The target is S23 ribosomal protein from Cyanophyceae, possibly a single domain of it, and the binder is a nanobody. All structures and outcomes here are computational predictions, unconfirmed by experiment.

Target: MSQFLTRKQRYIIDQLPIRLGGIAANLARVNSFGKNPKNSKLVASLLRESAWFIEWSAPDTSLEFALELVEIQRQIVRWLADWSRIWNDELEREIVLAKSQNWSESLLIRSGLLEP

Starting nanobody: QVQLQESGGGLVQAGGSLRLSCAASGRTALLGQMGWFRQAPGKEREFVAAITTVFRITKYVDSVKGRFTISRDNSKNTVYLEMNSLKPEDTAVYYCGAKLRASRDFDDEGEYNYWGQGTQVTVSS

Folding the sequences together gives this model.
């Protein structure tokens, strides 16, 4: 059954708290996998999927929350548009990892989800 | 790596208002949370208010709820504390603190990585 659905269709089946948890999980993985410089492609894919999940979840959130989610999405898109430069600059890469981790933690706090 | 500078302290009559500012400079992109603590003479430093850099999640100590408002200007990496209905017991040195990781433990001063030098607030009766 699930192999016949698009990624969007599979994602939106879940209730909003689970969907927001998926964004937080991807952003935490950006931080953990991004510590290894060889993971450029994996990190970029996690960021891109996070941007998709934000797009698919933000309309179901309050206006204030949606505005913050969209700001995160816009930053991700700017990074991905210049990914080779961003990833190959140690300082820029550290910023990607730190912001992604803080987005993940703050999202979990705001959504009321418990951390394991 | 991060420097914090408080401003806006001073002498004010009870019932008055002050606005404190905390400007962050340096590697501010790494910060997840900023807050205000205060220390009255002979007392330990106590939590006042904090705000996360994303989603603007706030927490206040009970004694200031409804009187103090914390806010953040993302474009200037500046946090503000609007203090209204000030009381003599609010007299203290106010310190800005910042931490690398946002957490639900807003008031755990040991988790704050960076501190300003403090600004004196004196509320006269």
């Amino acid at each position: 059954m699930s192999q016949f659905l698009t990624r969007k269709q599979r994602y939106i089946i879940d209730q909003l708290p689970i969907r927001l948890g998926g964004i937080a999980a991807n952003l935490a993985r950006v931080n953990s996998f991004g510590k290894n410089p060889k993971n450029s492609k994996l990190v970029a894919s996690l960021l891109r999927e996070s941007a998709w999940f934000i797009e698919w979840s933000a309309p179901d959130t309050s206006l204030e929350f949606a505005l913050e989610l969209v700001e995160i999405q816009r930053q991700i898109v700017r990074w991905l548009a210049d990914w080779s430069r961003i990833w190959n600059d140690e300082l820029e890469r550290e910023i990607v990892l730190a912001k992604s981790q803080n987005w993940s933690e703050s999202l979990l706090i705001r959504s009321g989800l418990l951390e394991p | 790596q991060v420097q914090l500078q408080e401003s806006g302290g001073g002498l004010v009559q009870a019932g008055g208002s002050l606005r404190l500012s905390c400007a962050a400079s340096g590697r501010t992109a790494l910060l997840g949370q900023m807050g205000w603590f205060r220390q009255a003479p002979g007392k330990e430093r106590e939590f006042v208010a904090a705000i996360t850099t994303v989603f603007r999640i706030t927490k206040y100590v009970d004694s200031v709820k409804g009187r103090f408002t914390i806010s953040r200007d993302n474009s200037k990496n500046t946090v503000y504390l609007e203090m209204n209905s000030l009381k003599p017991e609010d007299t203290a040195v106010y310190y800005c603190g910042a931490k690398l990781r946002a957490s639900r433990d807003f008031d755990d001063e040991g988790e704050y990585n960076y501190w300003g030098q403090g600004t004196q607030v004196t509320v006269s009766s």

Numbering runs sequentially along each chain, without an antibody scheme. The nanobody sits against a helical face of the target. In CDR2, its Phe55 nestles among target Phe65, Glu68, Leu69, Ile72, Ser106 and Leu107, while its Ile57 rests on target Ile109 and Arg110. The backbones of binder Leu30, Leu100 and Ala102 hydrogen-bond to target Asn102. Binder Arg27, Arg56 and Arg101 form salt bridges with target Glu94, Glu68 and Glu105, respectively. This is the first working design.

Problem: What do F55W in CDR2 and L100F in CDR3 do together?

Solution: The pair is expected to hurt greatly. Trp55 keeps phenylalanine's neighbors and reaches target Arg110, but loses the backbone hydrogen bond to target Glu68. Phe100 preserves the bond to target Asn102. The larger indole may fit poorly, though neither edit is tested alone.

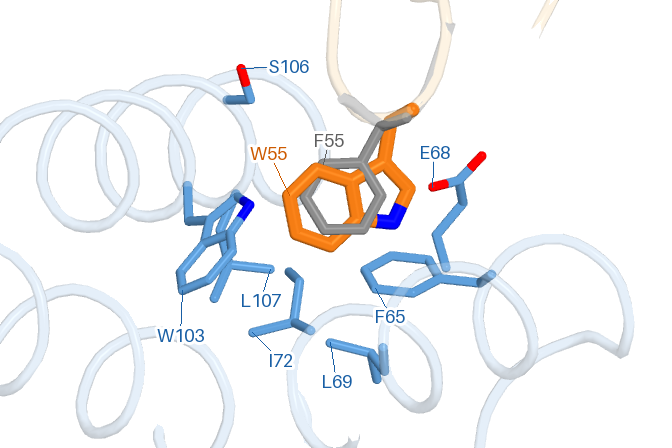
F55W, with the old side chain gray, the new one orange, and target residues including Phe65, Glu68 and Leu107 blue. The close-ups each come from a single predicted structure, whose polar contacts are dashed; a bond that most other predictions lack is treated as absent in the text.

Problem: How does a mutant with R101G and R104N, both in CDR3, fare?

Solution: It is computed to be unfavorable. Gly101 gives up the salt bridge to target Glu105 and the packing against Gln101. Asn104 still meets target Ile109 but drops the hydrogen bond to Leu108's backbone. Lost reach or lost charge could be responsible.

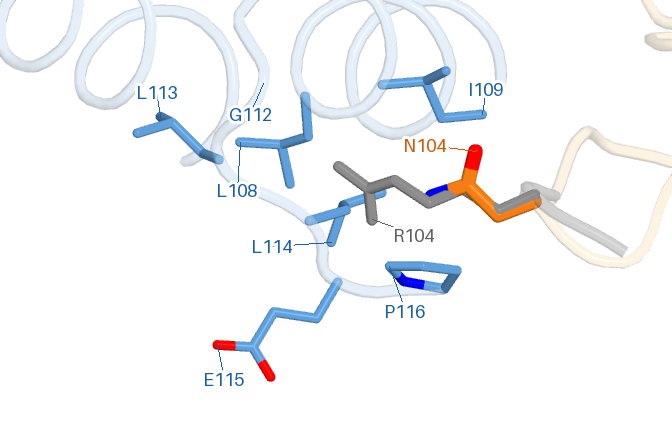
R104N near target Leu108, Ile109 and Leu114.

Problem: What about L30Q in CDR1 with R104M?

Solution: These edits are expected to hurt. Gln30 retains the backbone bond to target Asn102. Met104 lies against target Ile109, but its side chain cannot donate a hydrogen bond to Leu108, one possible cost.

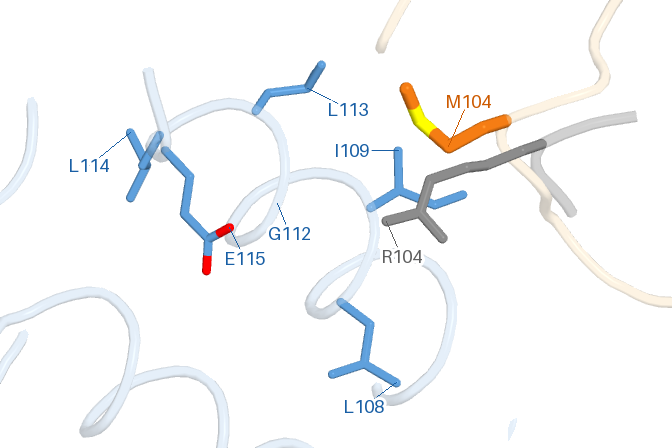
R104M near target Leu108, Ile109 and Leu114.

Problem: What follows from V54N in CDR2 with A102H in CDR3?

Solution: The combination is computed to be strongly unfavorable. Val54 originally leans on target Trp103, and Ala102 bonds to target Asn102. The mutant cannot be placed reliably, so its contacts offer no explanation.

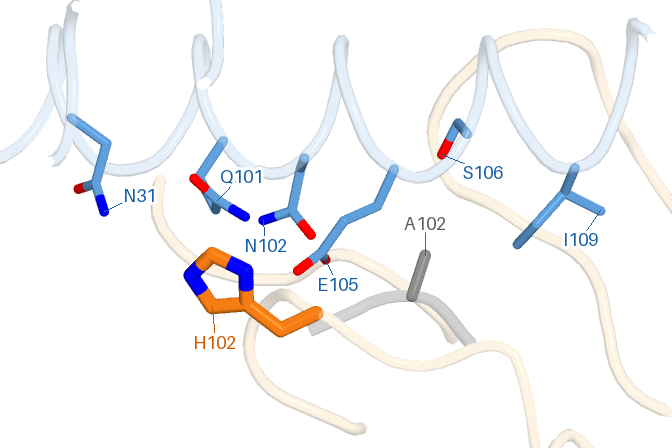
A102H laid onto the earlier design's pose, near target Asn102, Glu105 and Ser106.

Problem: How do G32D in CDR1 and V54I compare with the working design?

Solution: They are expected to hurt badly. Gly32 only grazes target Asn102 beforehand, and Val54 touches target Trp103. Both edits add bulk and one adds charge, but the mutant's placement is too uncertain to show a cause.

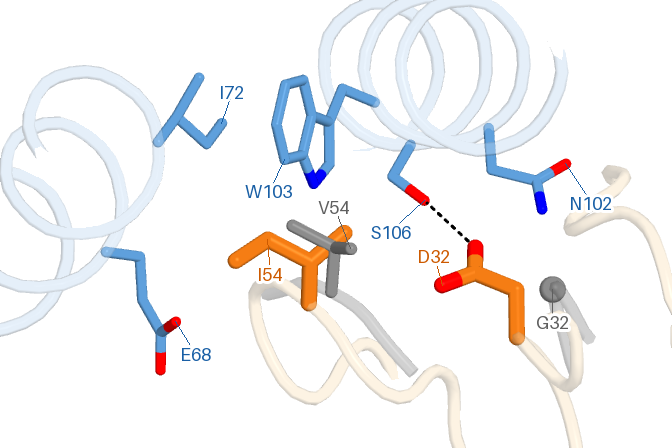
V54I and G32D with target Asn102, Trp103 and Ser106.

Problem: Does L31V in CDR1 make a difference?

Solution: It is computed to be roughly neutral. Leucine and valine both just brush target Asn102, so there seems little to gain or lose. Leucine stays.

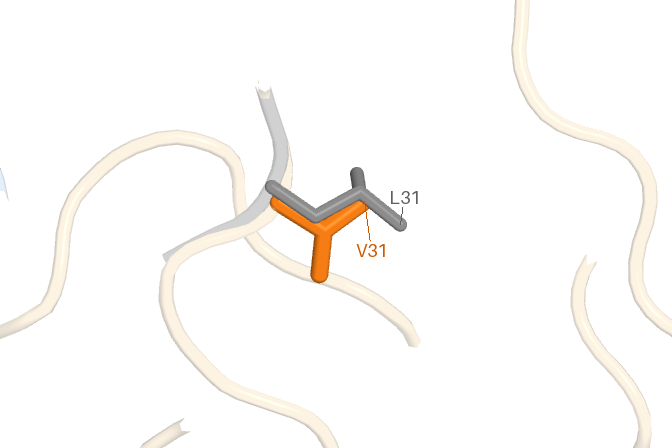
L31V, with no target residue close enough to draw.

Problem: What happens with R56K in CDR2 and A102S?

Solution: Little change is expected, and neither edit is kept. Lys56 loses the salt bridge to target Glu68. Ser102 exchanges the bond to target Asn102 for a backbone bond to Glu105 and a hydrogen bond to Ser106. These changes may offset each other, or each may matter little.

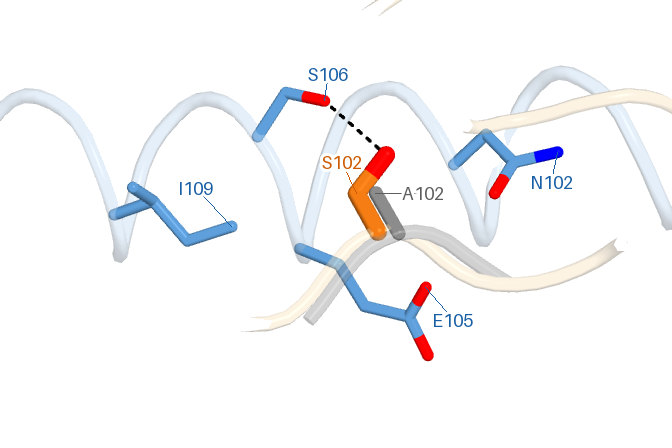
A102S beside target Asn102, Glu105 and Ser106.

Problem: What does L30F do in CDR1?

Solution: The computed effect is about neutral, so leucine remains. Phe30 keeps the backbone bond to target Asn102 and spreads its ring over Glu94, Ile95 and Ala98. The extra contact brings no evident advantage.

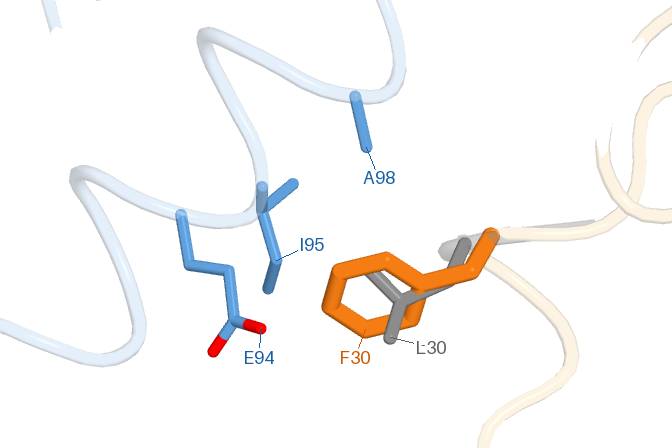
L30F beside target Glu94, Ile95 and Ala98.

Problem: How does V54N fare alone?

Solution: It is computed to be favorable and joins the working design. Asn54 lies against target Trp103 as valine does. Binder Ile57 gains contact with target Ser106, while binder Leu30 trades its bond to target Asn102 for contact with Glu94. A polar side chain may suit this spot near target Glu68 and Ser106. The result also points to His102 as the likely trouble in the earlier pairing.

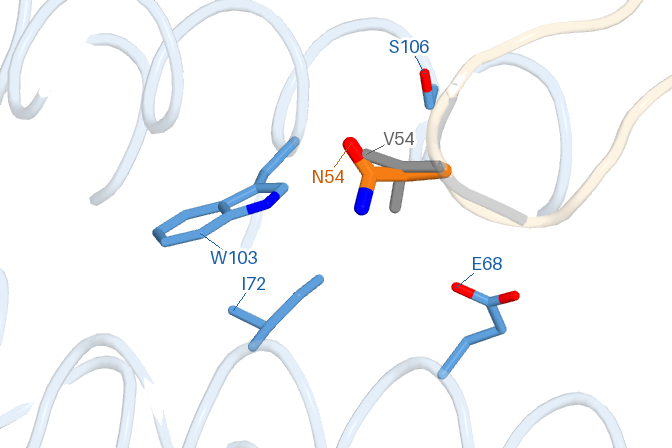
V54N among target Glu68, Ile72, Trp103 and Ser106.

Problem: With Asn54 in place, what do F55Y and R101E do?

Solution: They are expected to hurt severely. The nanobody adopts a different pose. Tyr55 leaves phenylalanine's pocket and hydrogen-bonds to target Gly34, Arg93 and Glu94, while Glu101 leaves target Gln101 for a salt bridge with Lys99. A hydroxyl in a largely nonpolar pocket, or a negative charge near target Glu105, could disfavor the original pose.

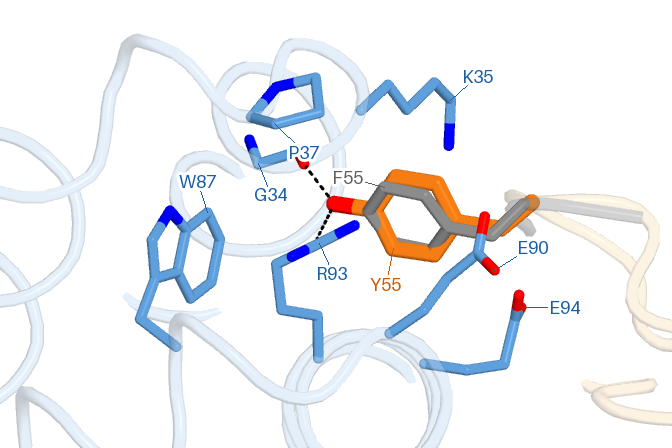
F55Y near target Gly34, Arg93 and Glu94, with the old binder laid onto the new pose.

Problem: What is the effect of R104L in CDR3?

Solution: This mutant is computed to be highly unfavorable. Arginine and leucine both rest against target Ile109, so the contacts do not explain the drop. Arginine's length or charge may matter.

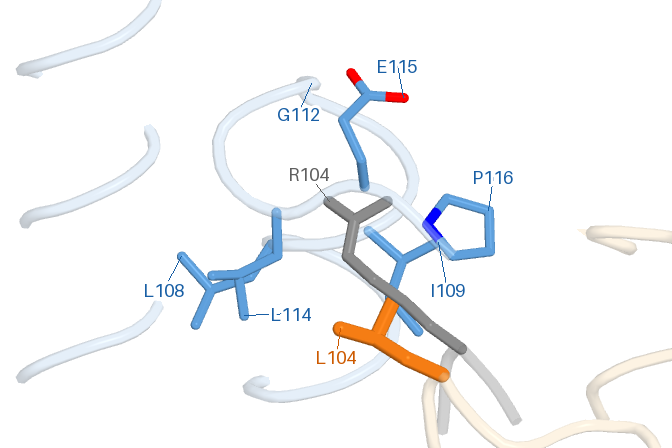
R104L near target Leu108, Ile109 and Leu114.

Problem: And S103T, one position earlier in CDR3?

Solution: It is expected to hurt greatly. Both residues only skim target Ile109. Binder Ile57 loses target Ser106, yet binder Ala102 and Arg104 gain hydrogen bonds to target Glu105 and Leu108. Contacts leave the result unexplained, though threonine's branch might strain the loop.

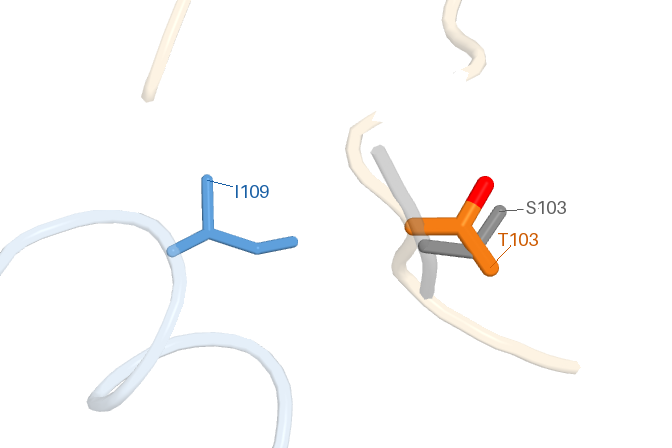
S103T beside target Ile109.

Problem: What comes of N54S with R56S, both in CDR2?

Solution: The pair is expected to help, and both edits enter the working design. Ser54 hydrogen-bonds to target Trp103, where asparagine only packs. Ser56 gives up the salt bridge to target Glu68 and makes no lasting contact. Binder Arg27 gains a bond to target Leu91's backbone, and binder Arg104 reaches target Leu114. Smaller side chains may let the loop settle, but neither edit can be credited separately.

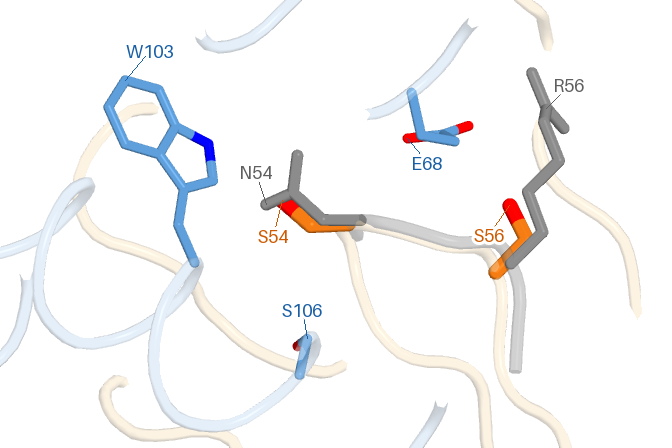
N54S and R56S with target Glu68, Trp103 and Ser106.

Problem: How does this two-serine design respond to Q33I in CDR1 with R104L?

Solution: The mutant is computed to be unfavorable. Binder position 33 has no stable target contact before or after. Leu104 keeps target Ile109 but swaps Leu114 for Pro116. Binder Arg101 regains its salt bridge to target Glu105, evidently without making up the difference.

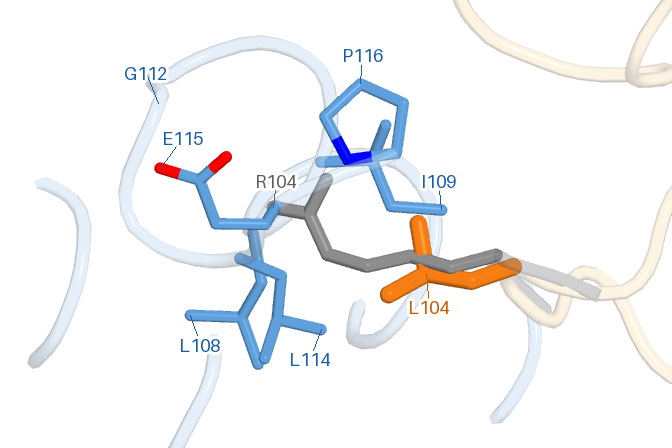
R104L near target Ile109, Leu114 and Pro116.

Problem: What does R104L do alone in the same working design?

Solution: It is expected to hurt sharply, more than when paired with Q33I. Leu104 touches target Ile109 and Leu114, as arginine does, but binder Ser54 loses its bond to target Trp103 and binder Leu30 loses target Ile95. Nonpolar contact alone seems unable to replace arginine here.

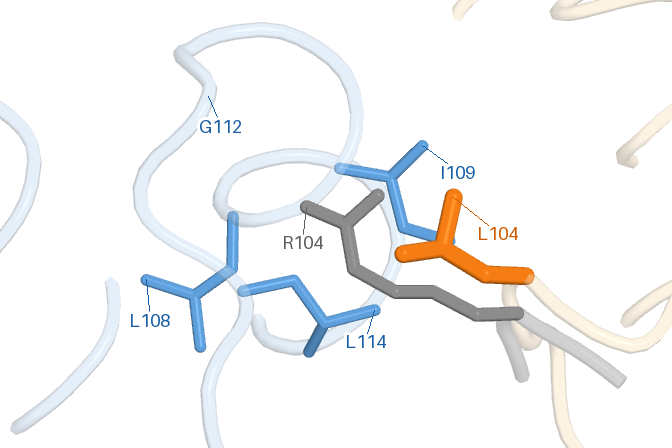
R104L near target Leu108, Ile109 and Leu114.

The best design overall carries V54S and R56S relative to the start. It is computed to be far more favorable, with a confidently predicted interface.

Final nanobody: QVQLQESGGGLVQAGGSLRLSCAASGRTALLGQMGWFRQAPGKEREFVAAITTSFSITKYVDSVKGRFTISRDNSKNTVYLEMNSLKPEDTAVYYCGAKLRASRDFDDEGEYNYWGQGTQVTVSS

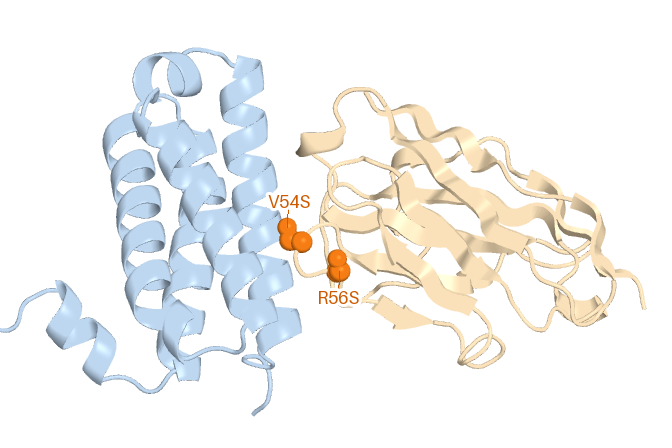
The final complex, with the target pale blue, the binder pale orange, and side chains that differ from the start as orange spheres.

Against this target, the predictions favor phenylalanine at binder position 55, in the pocket around target Phe65, Leu69, Ile72 and Leu107, with binder Ile57 covering target Ile109 and Arg110. They favor a small polar residue at 54 beside target Trp103, and the salt bridge from 56 appears dispensable. In CDR3, they favor a small residue at 102, serine at 103 and arginine at 104, with the backbones of 100 and 102 bonding to target Asn102. Binder Arg27 pairs with target Glu94, while CDR1 tolerates phenylalanine at 30 and valine at 31.

The predictions argue against leucine at 104, threonine at 103 and probably histidine at 102. Larger rings at 55 and removal of Arg101 also look risky, though those edits appear only in pairs. Added contacts alone do not guarantee better predicted binding.